# Mutational analysis of a minibinder against a bacterial dinitrogenase iron-molybdenum cofactor biosynthesis domain-containing protein

Target sequence: MNHKKTLMKKIAVPSSNGLLGVHFGHCEHFYIYETEGGKVKKKEVITPPPHQPDLYPAWLNEKKVTHVIAGGMGQKAIDNFKSKSINIHTGAPQKSPDEIIQRFLNGTLETTANLCDH

Starting binder sequence: SNFSQNEEMLELLEEMIRIINEYLRQGFGDPRGRKEFIREMKRILSRLPPELRSLYEFLIEFLDDFDDADGPKERKEYLEEMMDYIERVMRRRR

All structures and outcomes described here were computed, and none reflects a measured affinity.

## 1. E77->L

E77, in helix 4 of the binder, only grazed target H3. The mutation E77->L gave a poorer predicted binder than the starting design. The complex could not be modelled reliably, which so marginal a contact did not explain.

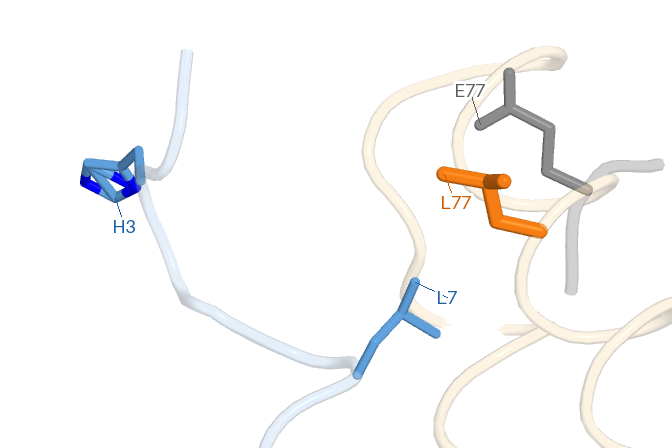
E77->L beside target H3 and L7, with the old side chain in gray, the new one in orange and target residues in blue. Throughout, dashed lines are the polar contacts of just the one model drawn; the text counts only contacts that most of the models share.

## 2. L52->Y + Y85->F

Binder loop residue L52 lay lightly against target G107, L109 and E110, while Y85 in helix 4 brushed target F104, L105 and G107. The double mutant ranked worse. No dependable binding mode emerged, so neither the added ring nor the missing hydroxyl could be singled out.

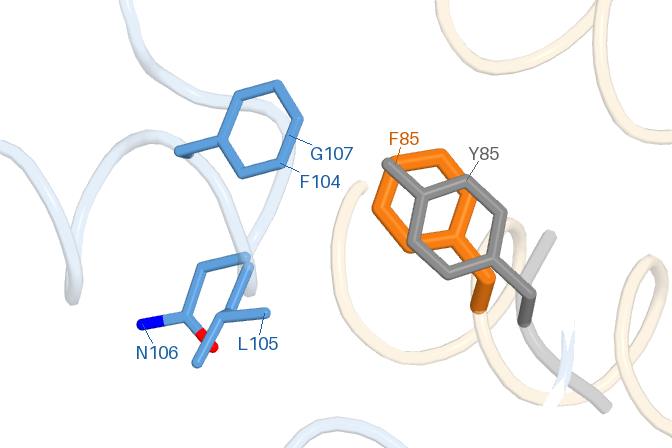
Y85->F with target F104, L105, N106 and G107.

## 3. E81->F + E87->K

In binder helix 4, E81 rested on target L7 and E87 made no lasting contact. Predicted binding was reduced when both were replaced, and the binder's placement became uncertain. Phenylalanine might have seemed a natural partner for leucine, but its effect was inseparable from the charge reversal.

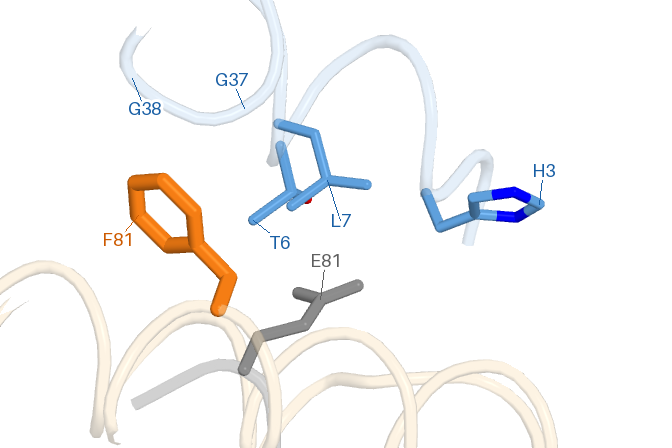
E81->F near target H3, T6, L7, G37 and G38.

## 4. L55->V + E61->D

Both positions lay in binder helix 3. L55 skimmed target G107, whereas E61 formed a salt bridge with target K9 and both hydrogen-bonded to and packed against H67 and N87. Shortening the two side chains was computed to be unfavorable, and no trustworthy complex was obtained. Aspartate kept the charge but may have lacked the reach, although valine, a poorer helix former than leucine, could also have contributed.

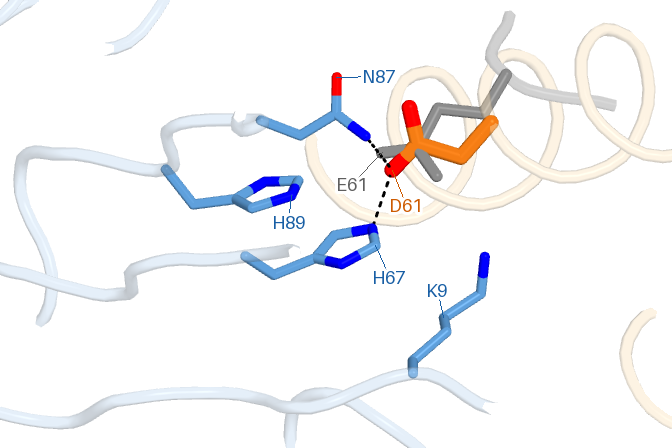
E61->D with target K9, H67, N87 and H89.

## 5. E57->Q

E57, in binder helix 3, lay against H89 on a target strand and hydrogen-bonded to it. With glutamine here, predicted binding was improved, and the mutant became the current lead. Q57 stayed against H89 but bonded instead to the backbone of target I88, while binder Y78 lost contact with target H3. An amide can donate a hydrogen bond to a backbone carbonyl, as a carboxylate cannot, which probably suited this strand.

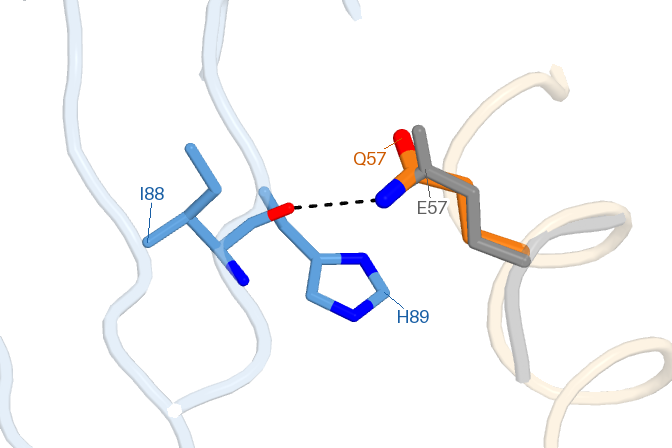
E57->Q with target I88 and H89.

## 6. E51->R + R92->N

Binder loop residue E51 lay against target E110 and shared a main-chain hydrogen bond with T111. R92, in helix 4, leaned on target N106. This pair yielded a better predicted binder and was carried forward.

R51 retained the earlier contacts and added a salt bridge to E110. N92 gained a hydrogen bond to N106, and binder R93 settled against target T108. Replacing like charges with opposite ones was a plausible benefit, though the two mutations shared the credit.

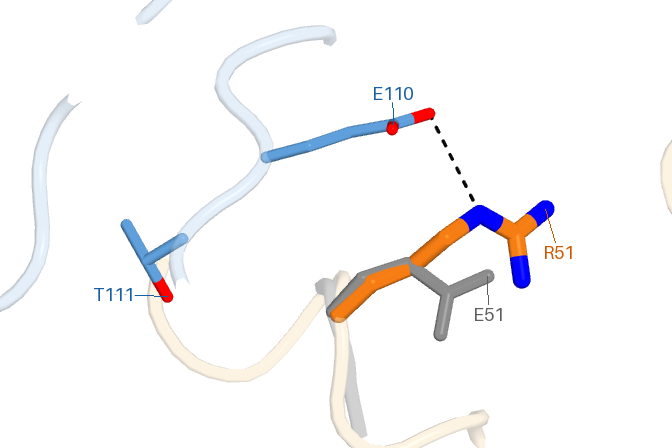
E51->R with target E110 and T111.

## 7. L52->G + E81->L

In the current lead, binder L52 just reached target L109 and E110, and binder E81 hydrogen-bonded to target T6 while resting on L7. The mutant ranked far worse. G52 made no persistent contact, and neighboring R51 lost its main-chain bond to target T111. L81 still met L7 but could not bond to T6. Glycine may have loosened the loop, and the loss of a polar group at 81 may have added to the cost.

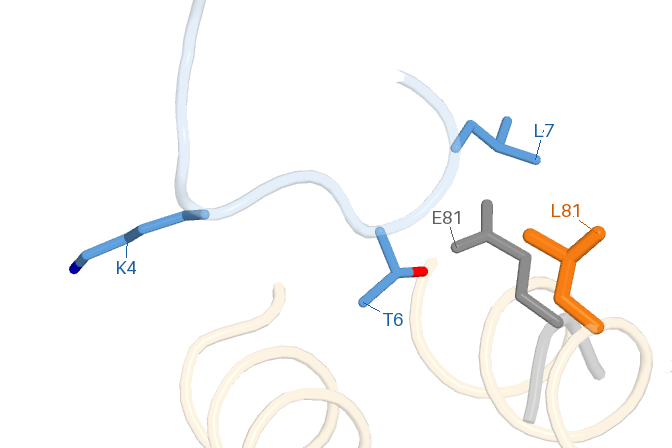
E81->L with target K4, T6 and L7.

## 8. R53->S + E77->W

From binder helix 3, R53 hydrogen-bonded to the backbone of target T90 and T112 and to the T90 side chain. Binder E77 had only a glancing contact with target K4. Together, the mutations reduced predicted binding.

S53 bonded to target H89 instead, while binder S54 lost its bond to H89 and Q57 exchanged the I88 backbone for N87. W77 packed against target H3 and K4. Serine was probably too short to replace the arginine network, though tryptophan's own effect remained unknown.

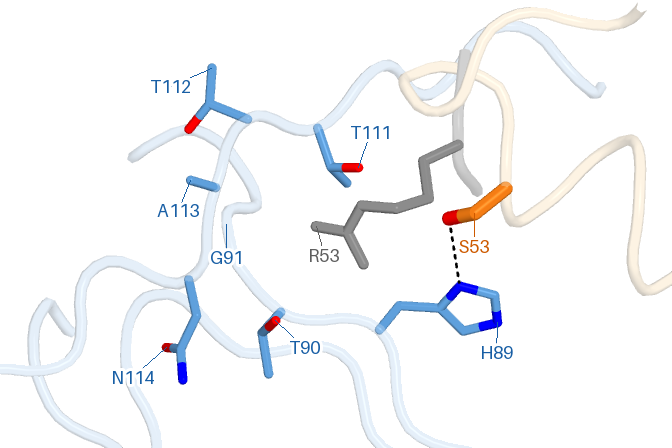
R53->S with target H89, T90, T111 and T112.

## 9. D65->E + Y85->W

D65, in binder helix 3, sat against target T6, and binder Y85 remained at the fringe of target F104, L105 and G107. Enlarging both was computed to be unfavorable. W85 packed on G107 and hydrogen-bonded to the L105 backbone, but E65 kept only a faint contact with T6. The new bond thus brought no net gain, perhaps because one of the larger side chains fitted less well.

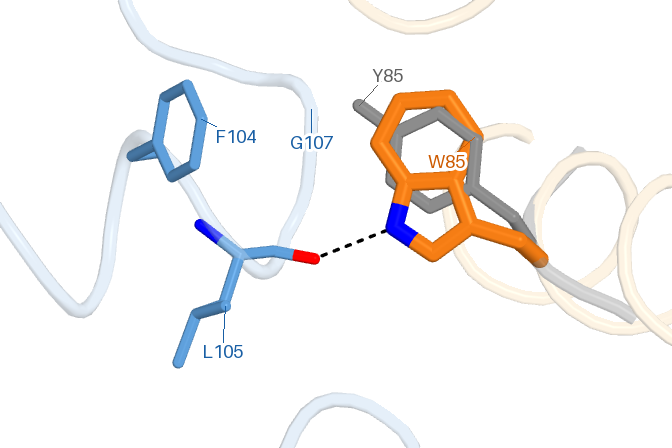
Y85->W with target F104, L105 and G107.

## 10. E61->G + D65->T

These mutations lay a turn apart in binder helix 3, where E61 bonded to target H67 and packed against H67 and N87, and D65 met target T6. The result was a much poorer predicted binder with no reliable docking arrangement. Glycine removed the side chain at 61, and both replacements tend to weaken helices. As with E61->D, lost reach was a possible cause, but again a second mutation was present.

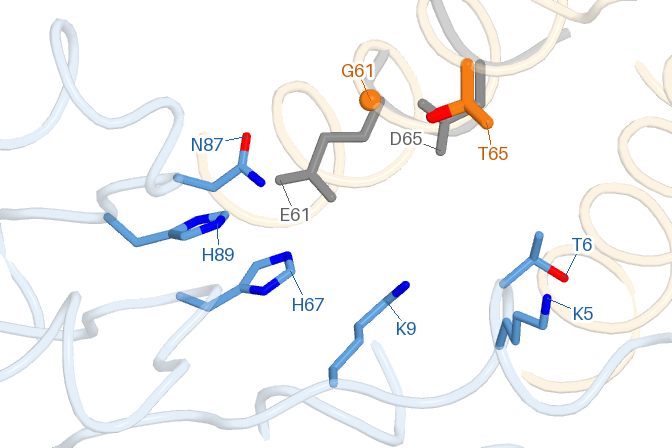
E61->G + D65->T with target T6, K9, H67 and N87.

## 11. R51->A + D65->K

Binder R51 paired with target E110 and made the main-chain bond to T111, while binder D65 contacted target T6. Predicted binding fell sharply in this mutant, and its position on the target was unresolved. Alanine could not form the salt bridge, and lysine may have been repelled by the target's lysine-rich N-terminal segment. Either could have accounted for the decline.

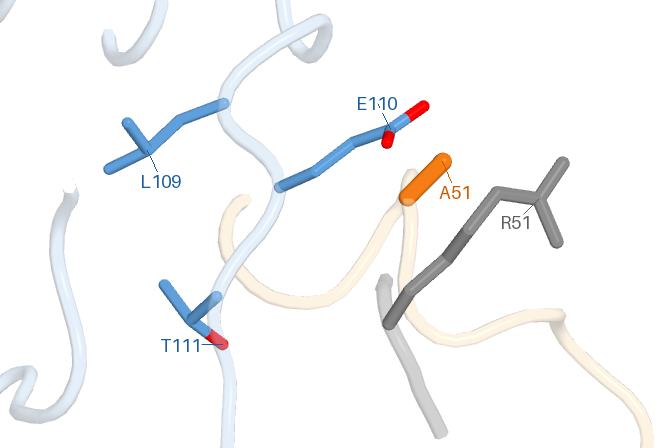
R51->A, with the mutant laid onto the earlier design's pose, beside target L109, E110 and T111.

## 12. S54->N + R88->F

S54 in binder helix 3 hydrogen-bonded to target H89, and R88 in helix 4 loosely bordered target G37, G38, L105 and N106. This combination was computed to be strongly unfavorable. Without a credible model of the complex, the cause was uncertain. Asparagine may have crowded the space beside H89, or phenylalanine may have been ill suited to the nearby polar backbone.

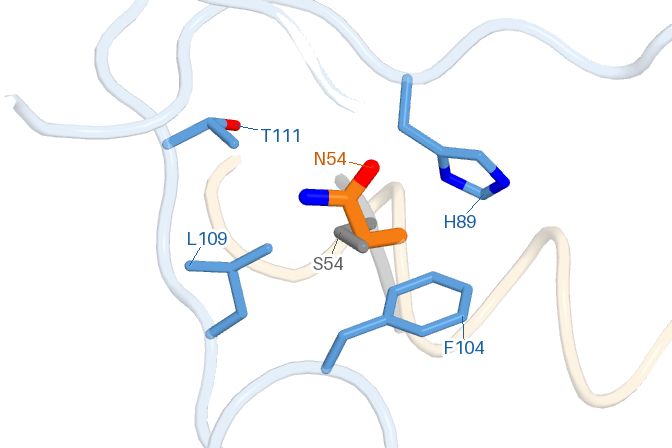
S54->N with target H89, F104, L109 and T111.

## 13. Y78->D

Y78, in binder helix 4, lay against target T6. Aspartate left predicted binding essentially unchanged, and the current lead was retained. D78 formed a salt bridge with target K5, and binder E61 regained its bridge to K9 while losing its packing on N87. The new charge pairs apparently did no more than offset the lost contacts, as often happens at exposed sites.

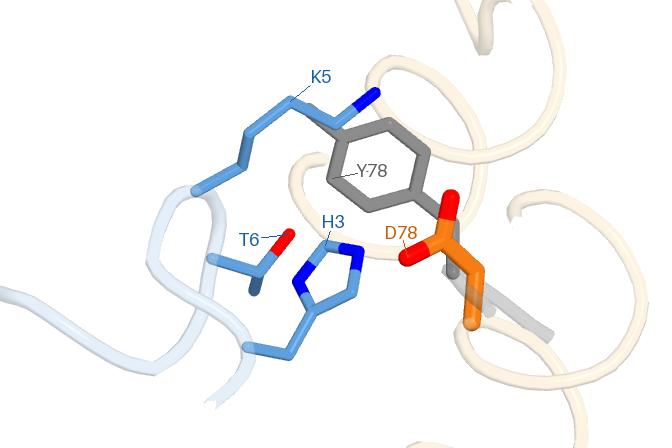
Y78->D with target H3, K5 and T6.

## 14. F58->Q

F58, in binder helix 3, packed against target K9 and F104. Its replacement by glutamine produced a far better predicted binder, which became the current lead.

Q58 remained against F104 and added a hydrogen bond to its backbone. Binder S54 came to rest on target L109, although E61 lost its packing on H67 and N87, and N92 lost its bond to N106. The slimmer amide probably satisfied a backbone group that the ring could not, and may have let the helix sit more comfortably.

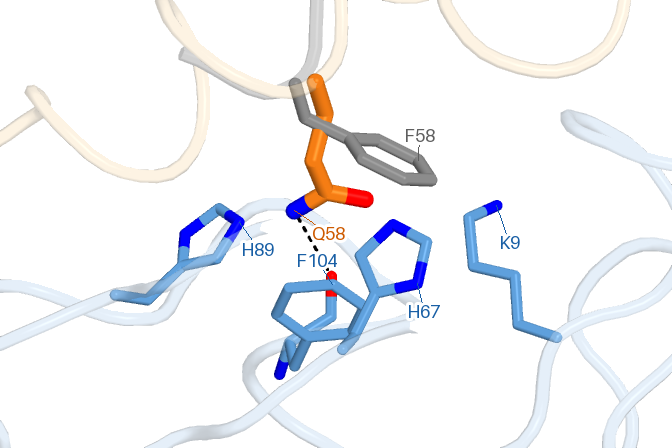
F58->Q with target K9, H67, H89 and F104.

## 15. Y85->F + V89->A

In binder helix 4, Y85 still only brushed target F104, L105 and G107, while V89 packed on G107. The mutant ranked better, and both mutations were kept. F85 and A89 each lay against G107. Binder E61 gained a bond to target N87, Y78 reached L7, and N92 shifted from N106 to T108.

Trimming the side chains may have allowed a closer approach to the glycine. Since Y85->F had ranked worse alongside L52->Y, its value could have depended on A89 or the intervening mutations.

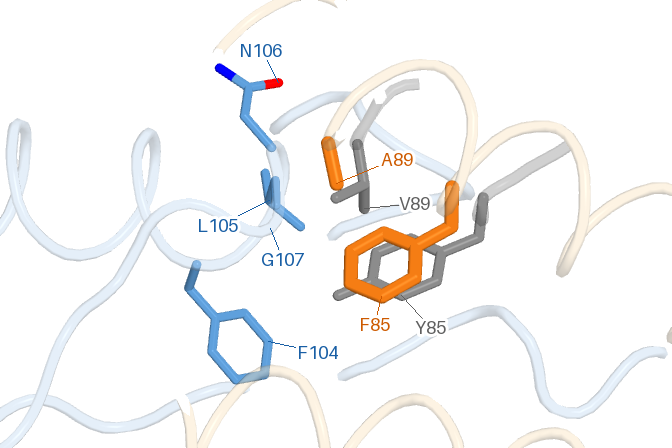
Y85->F + V89->A with target F104, L105, N106 and G107.

## 16. L52->Y + D68->E

Binder L52 now packed against target E110, whereas D68 in helix 3 had no regular target partner. Predicted binding stayed about the same, and neither mutation was adopted. Y52 took over the E110 contact and E68 remained unengaged, while binder R53 lost a bond to target T111 and Y78 its packing on T6. In this background, position 52 appeared to tolerate a ring without profiting from it.

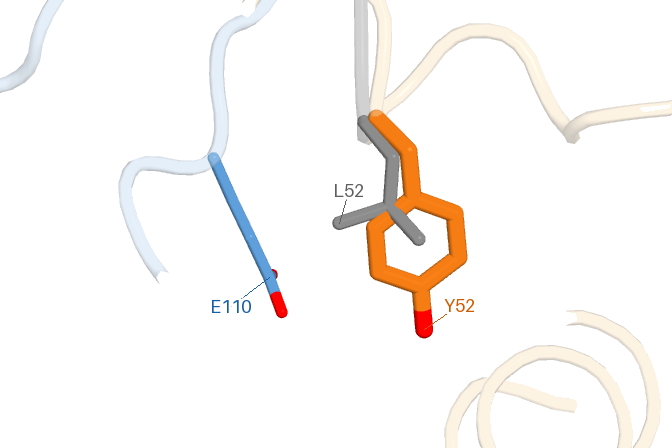
L52->Y with target E110.

## 17. E81->R + F85->K

Binder E81 rested on target L7 and G37, and binder F85 on target G107. With both made basic, predicted binding was greatly reduced. R81 kept only the L7 contact, K85 traded packing on G107 for a bond to the L105 backbone, and Y78 lost its packing on target T6. Added positive charge may have been unwelcome near the target's lysines. As with W85, bonding to L105 was not enough to yield a gain.

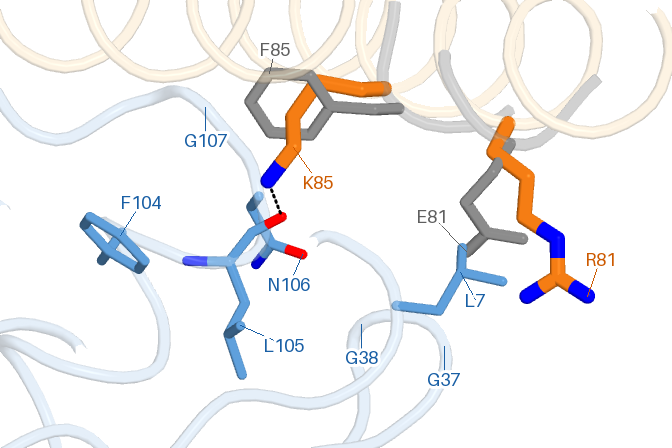
E81->R + F85->K with target L7, G37, L105 and G107.

## The final design and the target's preferences

The best design was mutant 15, which carried E51->R + E57->Q + F58->Q + Y85->F + V89->A + R92->N. It ranked far better than the starting design, and its interface was predicted with confidence.

Final binder sequence: SNFSQNEEMLELLEEMIRIINEYLRQGFGDPRGRKEFIREMKRILSRLPPRLRSLYQQLIEFLDDFDDADGPKERKEYLEEMMDFIERAMRNRR

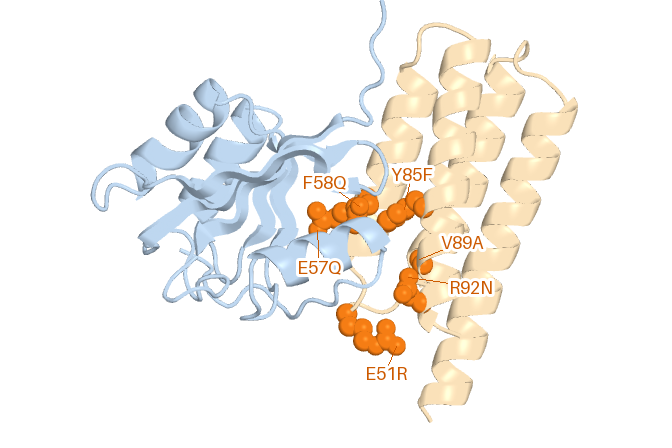
The final complex, with the target in pale blue, the binder in pale orange and side chains that differ from the start as orange spheres.

The predictions favored polar side chains in binder helix 3 that could reach the target's backbone. The clearest evidence came from single mutations: glutamine at 58 for target F104, and glutamine at 57 for target I88 and H89. Paired mutations supported, less directly, a long arginine at 53 for target T90 and T112, a small serine at 54 for H89, and a full-length glutamate at 61 for H67 and N87.

In the binder loop, the models favored arginine at 51 and a substantial side chain at 52 against target E110, with the main chain bonded to T111, although the R51 salt bridge was absent from the final model. Helix 4 fared best with nonpolar F85 and A89 against target G107, N92 beside T108, and R88 and R93 bonding to the L105 and G107 backbone. Binder D65, Y78 and E81 covered target T6 and L7, where position 78 also tolerated aspartate.

The predictions argued against glycine at binder positions 52 or 61, shortening R51, R53 or E61, replacing D65 or E81, and tryptophan or lysine at 85, though each was tested only alongside another mutation. Leucine at 77 was unfavorable on its own. A new hydrogen bond or salt bridge did not by itself ensure a better predicted binder.